Nanobody edits against O-acetyl-ADP-ribose deacetylase

The nanobody covered a patch of O-acetyl-ADP-ribose deacetylase where a helix ran into a loop bearing a tyrosine and a proline, with a strand and charged side chains alongside. All structures and binding outcomes here were computational estimates, and none was measured.

Target sequence: MEASINKSRLVLVQGDLTEEETDAIVNAANSRLAGGAGVDGAIHRAGGPSIMAECRKIGYCPTGQAVITTGGNLKAKYVIHTVGPVYRGGTHGEAGLLGSCFTESLKLAASRGLKSVAFPAISTGVYGYPLGEAAEVSLKAIIGYLKEHTDIETVRFVLFDRRSLDAFTEALRKLI

Starting nanobody: EVQLVESGGGLVQAGGSLRLSCVASGITVENRALAWYRQPPGNERDWVATIDGDEKHYADSVKGRFTVSRDNAKNTLYLQMNSLEPEDTATYYCWDWSSEIWGQGTLVTVSS

Computed backbone of the complex, before any changes:
Amino acid sequence: MEASINKSRLVLVQGDLTEEETDAIVNAANSRLAGGAGVDGAIHRAGGPSIMAECRKIGYCPTGQAVITTGGNLKAKYVIHTVGPVYRGGTHGEAGLLGSCFTESLKLAASRGLKSVAFPAISTGVYGYPLGEAAEVSLKAIIGYLKEHTDIETVRFVLFDRRSLDAFTEALRKLI
Amino acid sequence: EVQLVESGGGLVQAGGSLRLSCVASGITVENRALAWYRQPPGNERDWVATIDGDEKHYADSVKGRFTVSRDNAKNTLYLQMNSLEPEDTATYYCWDWSSEIWGQGTLVTVSS
């Protein structure tokens, strides 16, 4: 599915984030930037050790924030690491923190002159954010950014399974 | 108008101790994500320690020797540095994640 927001393209696809050729891809990281399972593990395996070497110099990233490293051996030039909230029922500011992951990531990309960014779903795995709610929060944040800025030309959501793609597609249709 | 002002650096013998301070204005330090970084001579800035709410995190090279803390009444972040080694020689910087502001730095020199 594809939508035009202001002067930008927003694209939803099913695929492998580590194969994206966007200027940056976004990693669903932990606060210690220590690597892990899921998309985090896939990015470090595909990108090689230079990504972790830069992560160790950065040392930490708070929930809702983002930092940037080399893309290493990835097709993307950069990895933006962002830390989504652990879902605790929605009463601990989780929506604001999740939205901040997207806006802080786009801001970092823009500050480096990057034009295209690919995102995974964030917080919807072991962090427990309900998929439909996460899709809505994530897409609202990106759409809000793209309406106010024209620096990022393309945003891709790269979702690994059909269930995630369907949830994000449904949420996007409600927001446009 | 966020400002972070580091102090407490100086010359110290190996094995000695120092306490660095970072006085904040324009923000409150309570419950905030704040960090110490250091830049050794001729090198890039490296992470030292973070305080984030009640959580404290340390680089491996300083674990057990350095302690980060805050005093909400004084609006100040601290770094207690014990068992100092010559490799700890650096300019130490305070960092606020929310405002993305650095302090000016304070120089620590550890002589052997």

Numbering ran sequentially along each chain, without an antibody scheme. Initially, binder Thr50, Asp52 and His57 in CDR2 surrounded target Tyr60, while Ala33 in CDR1 and Trp97 in CDR3 met target Pro62. In the binder's framework, Trp47 lay across target Arg32 and Ile58 through Tyr60, Tyr37 hydrogen-bonded to the target Ile58 backbone, and Glu44 paired with target Lys57.

1. H57R and Y58L in CDR2 sharply lowered predicted affinity. Binder His57 had rested against target Arg32 and Tyr60, while Tyr58 only grazed that arginine. The mutant could not be placed reliably. Repulsion between the new arginine and target Arg32 was one possible cause, and the starting design remained the parent sequence.

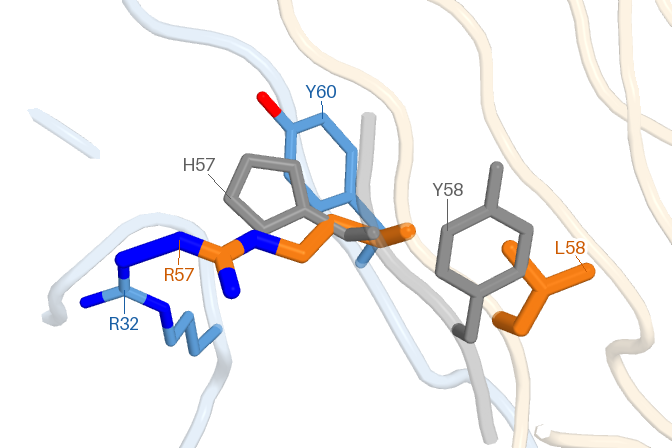
H57R and Y58L near target Arg32 and Tyr60, with old side chains gray, new ones orange and target residues blue. Throughout, dashed lines are the polar contacts of just the one model drawn; the text follows the consensus of the predictions, so the two can differ.

2. A33S in CDR1, with D52Q and Y58G in CDR2, was expected to reduce affinity greatly. Binder Ala33 had contacted target Pro62, and Asp52 had hydrogen-bonded to target Tyr60. No dependable complex emerged. Added polarity beside the proline, a longer hydrogen-bonding side chain or glycine's flexibility could each have contributed.

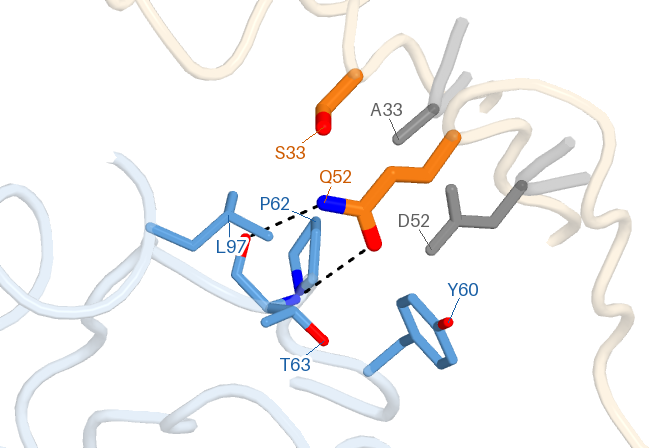
D52Q and A33S with target Tyr60, Pro62, Thr63 and Leu97.

3. With T50I and D52S in CDR2, predicted affinity fell steeply. Both original residues had touched target Tyr60, and the mutant's placement was uncertain. Isoleucine may have crowded the ring, or serine may have been too short to keep the hydrogen bond.

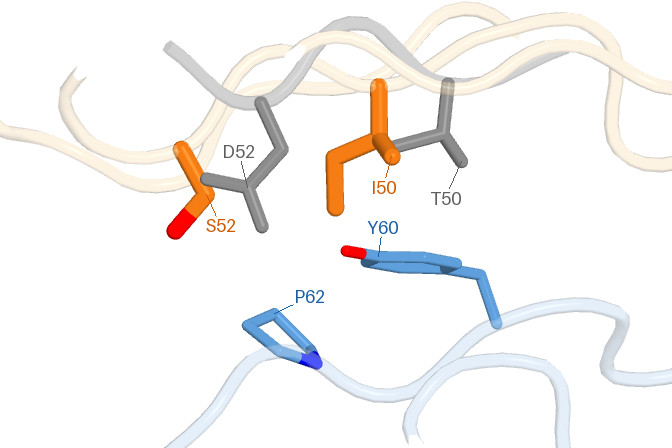
T50I and D52S beside target Tyr60 and Pro62.

4. A33V in CDR1 and K56L in CDR2 raised predicted affinity, and this mutant became the parent sequence. Valine met target Pro62 as alanine had, while binder position 56 made no consistent contact before or after. Binder Trp97 exchanged its contact with target Tyr60 for contacts with Cys61 and Gln65. A nonpolar valine plausibly suited the proline, but neither edit could be credited separately.

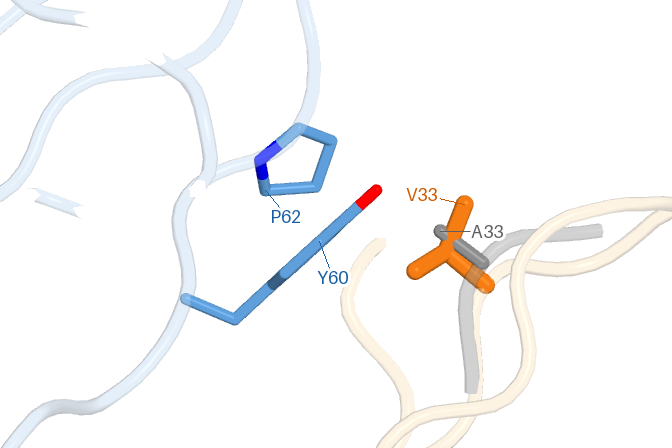
A33V beside target Tyr60 and Pro62.

5. The CDR2 edits D52P and Y58F brought a large fall in predicted affinity. Binder Asp52 had hydrogen-bonded to target Tyr60, and in this parent sequence Tyr58 had a backbone hydrogen bond with target Arg32. The mutant lacked a reliable pose. Proline removed the carboxylate and may have distorted the loop, though the lost tyrosine hydroxyl could also have mattered.

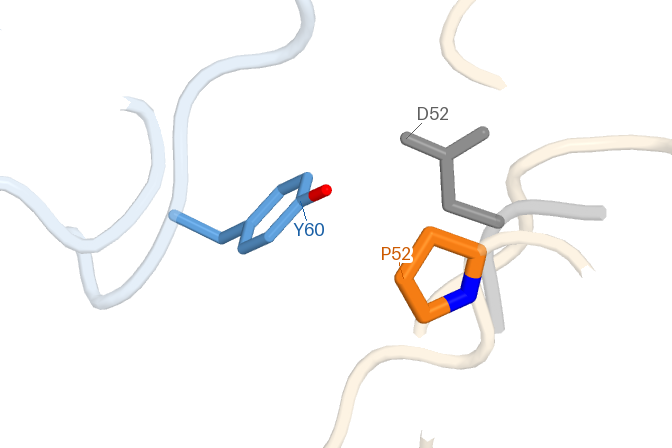
D52P beside target Tyr60.

6. W97F, S98A and E100R, all in CDR3, were expected to enhance affinity and were carried forward. Binder Trp97 had touched target Cys61, Pro62, Gln65 and Val67, whereas the smaller Phe97 settled against target Tyr60 and Pro62. Binder Val33 also reached that tyrosine, and Ala98 brushed target Gln65. Binder Glu100 had sat near the likewise negative target Glu104, so arginine probably relieved repulsion, although it only grazed that residue and target Ala66. The gain belonged to the three edits jointly.

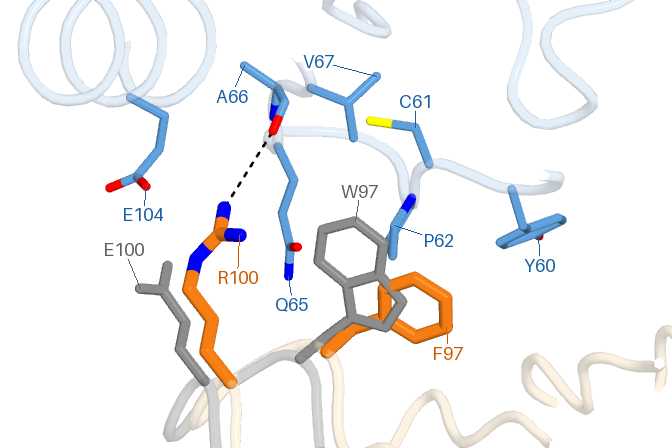
W97F and E100R with target Tyr60, Pro62, Gln65, Ala66 and Glu104.

7. After F97M and A98H in CDR3, predicted affinity fell far below that of the parent sequence. Methionine kept target Pro62 but traded Tyr60 for Gln65, which histidine, like alanine, barely reached. The salt bridge to target Lys57 passed from binder Glu44 to Asp46. Losing an aromatic partner for the target tyrosine was a plausible cost.

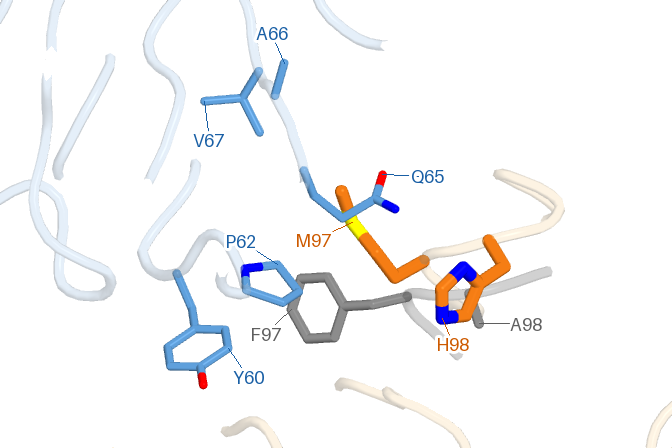
F97M and A98H near target Tyr60, Pro62 and Gln65.

8. T50F in CDR2, combined with F97W and A98T in CDR3, was expected to reduce affinity severely. Binder Thr50 and Phe97 had both lain against target Tyr60, with Ala98 at the margin. Enlarging two of the tyrosine's neighbours may have overfilled the space, but the complex was too uncertain to show this.

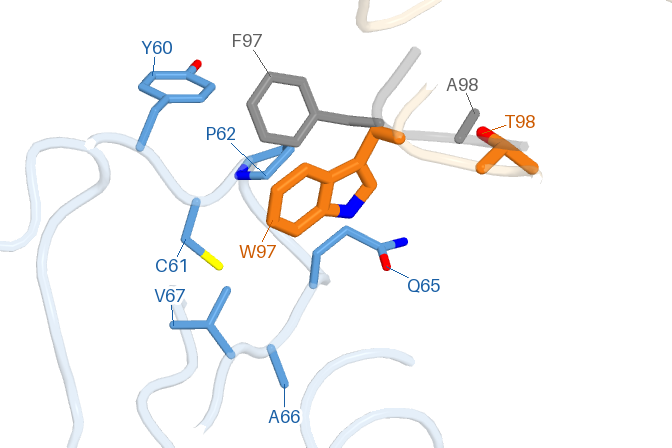
F97W and A98T with target Tyr60, Pro62, Gln65 and Val67.

9. D52N in CDR2, with F97V and R100Q in CDR3, cut predicted affinity heavily. Binder Asp52 and Phe97 had engaged target Tyr60, and Arg100 had lain near target Glu104. No trustworthy pose resulted, leaving the effects of losing an aromatic ring and two charges unresolved.

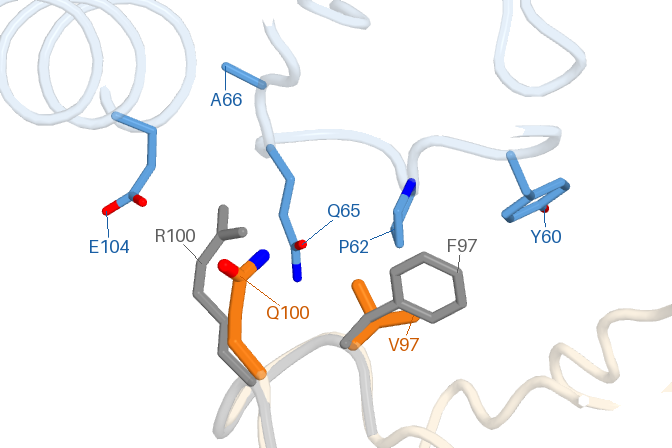
R100Q and F97V, laid onto the parent sequence's pose, near target Tyr60, Pro62 and Glu104.

10. For T50L in CDR2 and F97L in CDR3, predicted affinity dropped sharply. Both original side chains had contacted target Tyr60, and the mutant had no convincing placement. Leucine offered nonpolar surface at both sites, so the result suggested that hydrophobicity could not substitute for shape.

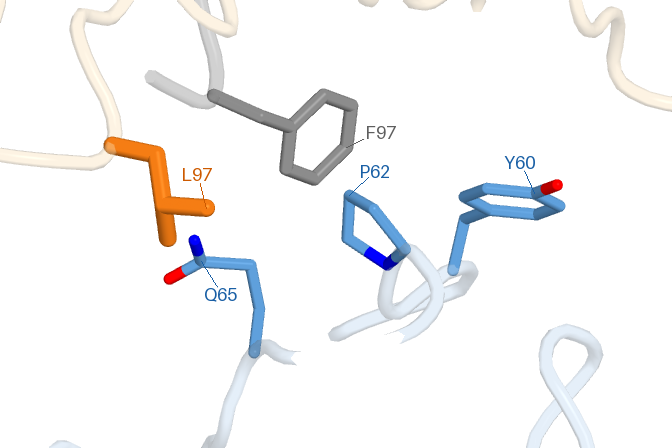
F97L near target Tyr60, Pro62 and Gln65.

11. D52Q in CDR2 and A98V in CDR3 were expected to reduce affinity by a wide margin. Glutamine hydrogen-bonded to the target Thr63 backbone instead of Tyr60, which bonded to binder His57. Binder Val33 lost that tyrosine, and Trp47 lost both its backbone hydrogen bond with target Lys57 and its contact with Ile58. Binder position 98 still only skimmed target Gln65, suggesting that the longer glutamine may have shifted the interface.

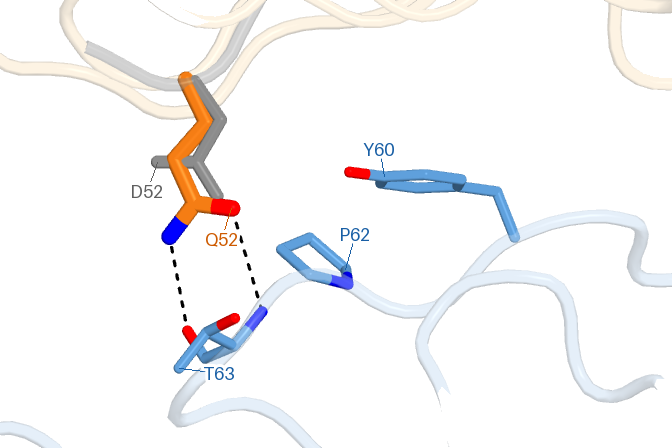
D52Q with target Tyr60, Pro62 and Thr63, the old binder laid onto the new pose.

12. With the reversions V33A in CDR1 and A98S in CDR3, predicted affinity rose, giving a new parent sequence. Binder Ala33 kept target Pro62 and gave up Tyr60, while Ser98 stayed in glancing contact with target Gln65. These contacts did not explain the gain, but the result showed that binder Val33 and Ala98 were dispensable in this background.

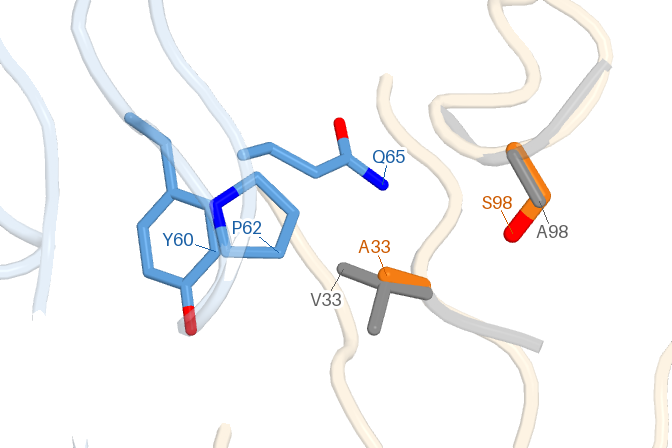
V33A and A98S near target Tyr60, Pro62 and Gln65.

13. E55D in CDR2 and S98F in CDR3 lowered predicted affinity. The shorter aspartate lost a faint contact with target Tyr60, and phenylalanine merely brushed target Gln65, as serine had. Binder Arg100 gained a hydrogen bond to the target Ala66 backbone. The new ring may have been left exposed, though the contacts gave no clear cause.

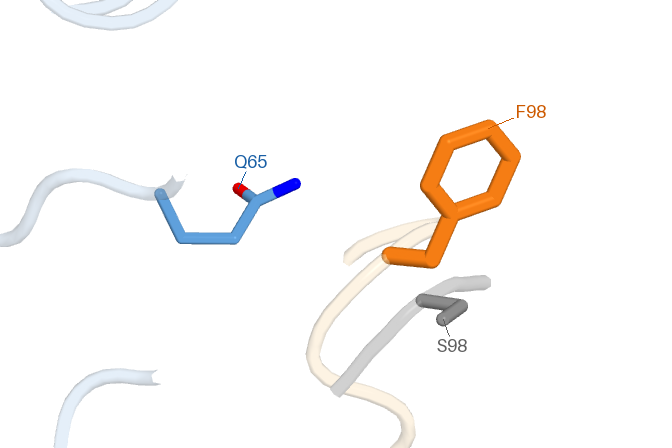
S98F beside target Gln65.

14. T50A and D52N in CDR2, with S98N in CDR3, were expected to reduce affinity. Binder Ala50 and Asn52 still touched target Tyr60, and asparagine preserved the hydrogen bond. Binder Asn98 remained peripheral, while Arg100 bonded to the target Ala66 backbone. Alanine's smaller surface or a neutral amide replacing a charged acceptor may have made the same contacts less favorable.

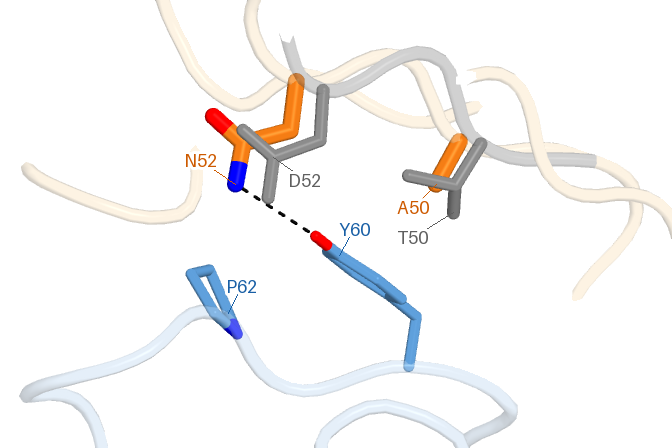
D52N and T50A beside target Tyr60 and Pro62.

15. D52E in CDR2 and F97L in CDR3 sent predicted affinity steeply down. Binder Asp52 and Phe97 had both engaged target Tyr60, and no reliable arrangement replaced theirs. Glutamate kept the charge but added length, while leucine stayed nonpolar but lacked a flat ring, so either could have spoiled the fit.

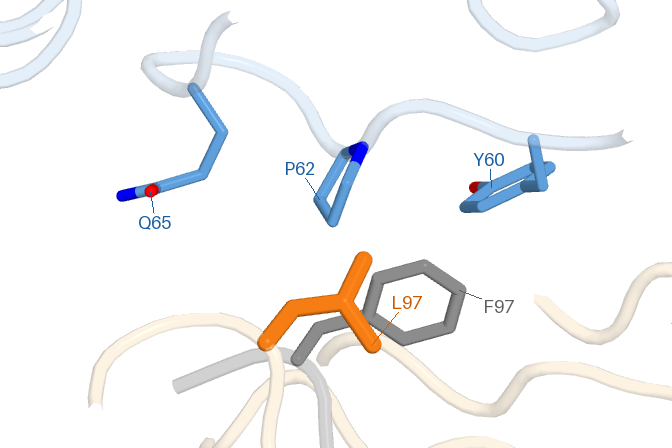
F97L with target Tyr60, Pro62 and Gln65.

16. With D52V in CDR2 and R100Q in CDR3, predicted affinity fell greatly. Valine, whose side chain could not hydrogen-bond, met target Pro62 instead of Tyr60. Binder Arg100 had formed a salt bridge with target Glu104 in this parent sequence, whereas glutamine leaned on target Leu108. Binder Phe97 also lost target Tyr60, and binder Trp47 its backbone bond to target Lys57. Removing two polar anchors apparently outweighed the contacts gained elsewhere.

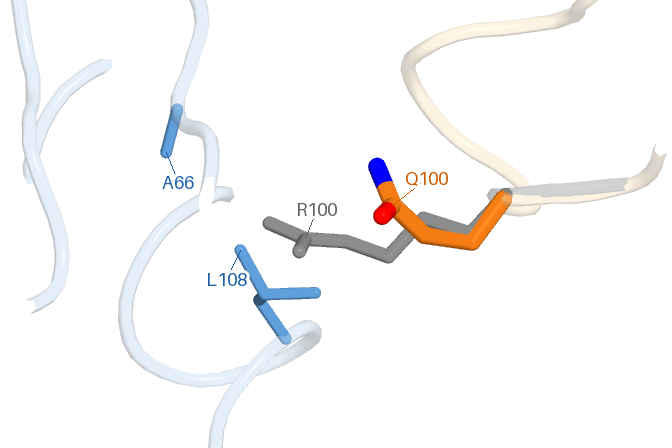
R100Q near target Ala66 and Leu108, the old binder laid onto the new pose.

17. H57N in CDR2 and F97W in CDR3 were expected to reduce affinity sharply. Asparagine retained target Arg32 and Tyr60, while tryptophan kept target Tyr60 and Pro62 and added Cys61 and Val67. Binder Arg100 gained a hydrogen bond to target Gln65, but binder Lys63 approached the similarly positive target Arg32. Apart from that possible repulsion, the contacts did little to explain the loss.

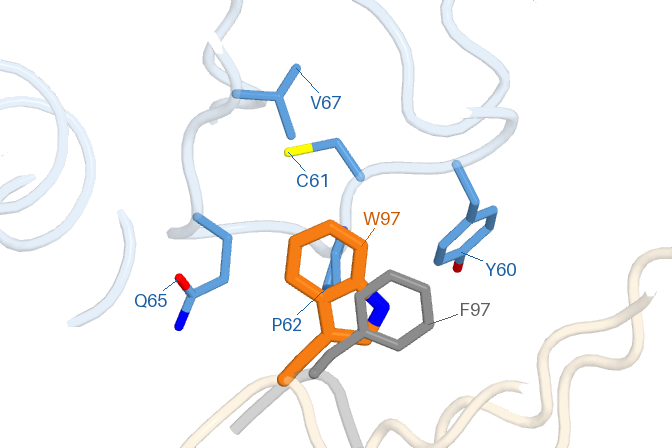
F97W among target Tyr60, Cys61, Pro62, Gln65 and Val67.

18. E55I in CDR2 and F97L in CDR3 produced a large drop in predicted affinity. Binder Glu55 had scarcely reached target Tyr60, whereas Phe97 had rested on both that tyrosine and target Pro62. The mutant could not be positioned with confidence. Loss of the aromatic ring seemed the likelier cause, though it was not isolated.

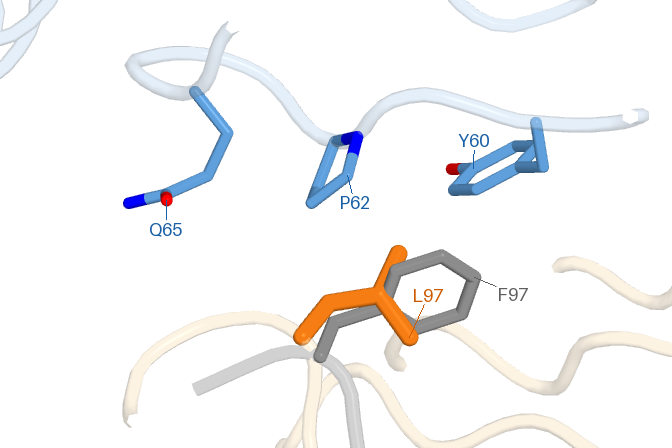
F97L alongside target Tyr60, Pro62 and Gln65.

Mutant 12 was the best overall, with a confidently modelled interface and far higher predicted affinity than the start. Its net edits were K56L, W97F and E100R.

Final nanobody: EVQLVESGGGLVQAGGSLRLSCVASGITVENRALAWYRQPPGNERDWVATIDGDELHYADSVKGRFTVSRDNAKNTLYLQMNSLEPEDTATYYCWDFSSRIWGQGTLVTVSS

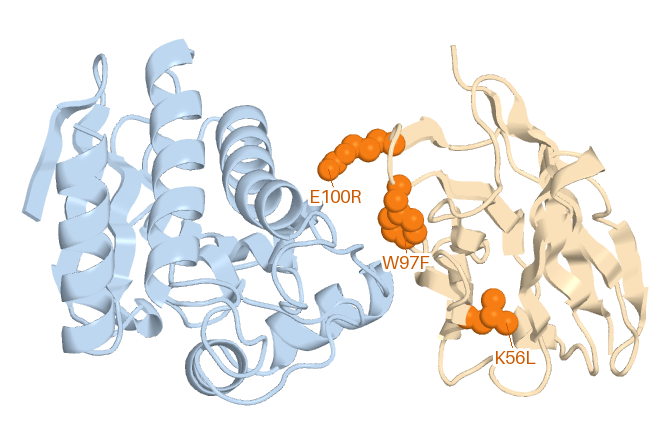
The final complex, with the target pale blue, the binder pale orange and the K56L, W97F and E100R side chains as orange spheres.

The predictions favored a close fit around target Tyr60 and Pro62: a small Ala33, a compact Thr50, a short, hydrogen-bonding Asp52, and the rings of His57 and Phe97 on the binder. Every mutant that replaced binder Thr50, Asp52, His57 or Phe97 fared worse, although each carried more than one edit. Beside this core, the preferred binder paired a positive Arg100 with target Glu104 and kept a small Ser98. Its Leu56 had no evident interface role.

The framework also carried the modelled interface, although it was never edited. Binder Trp47 supplied a broad aromatic surface and a backbone hydrogen bond, Tyr37 bonded to the target Ile58 backbone, and Glu44 complemented target Lys57. The predictions argued against bulk at binder position 50, altered length or charge at 52, nonaromatic side chains at 97, and like charges near target Arg32 or Glu104.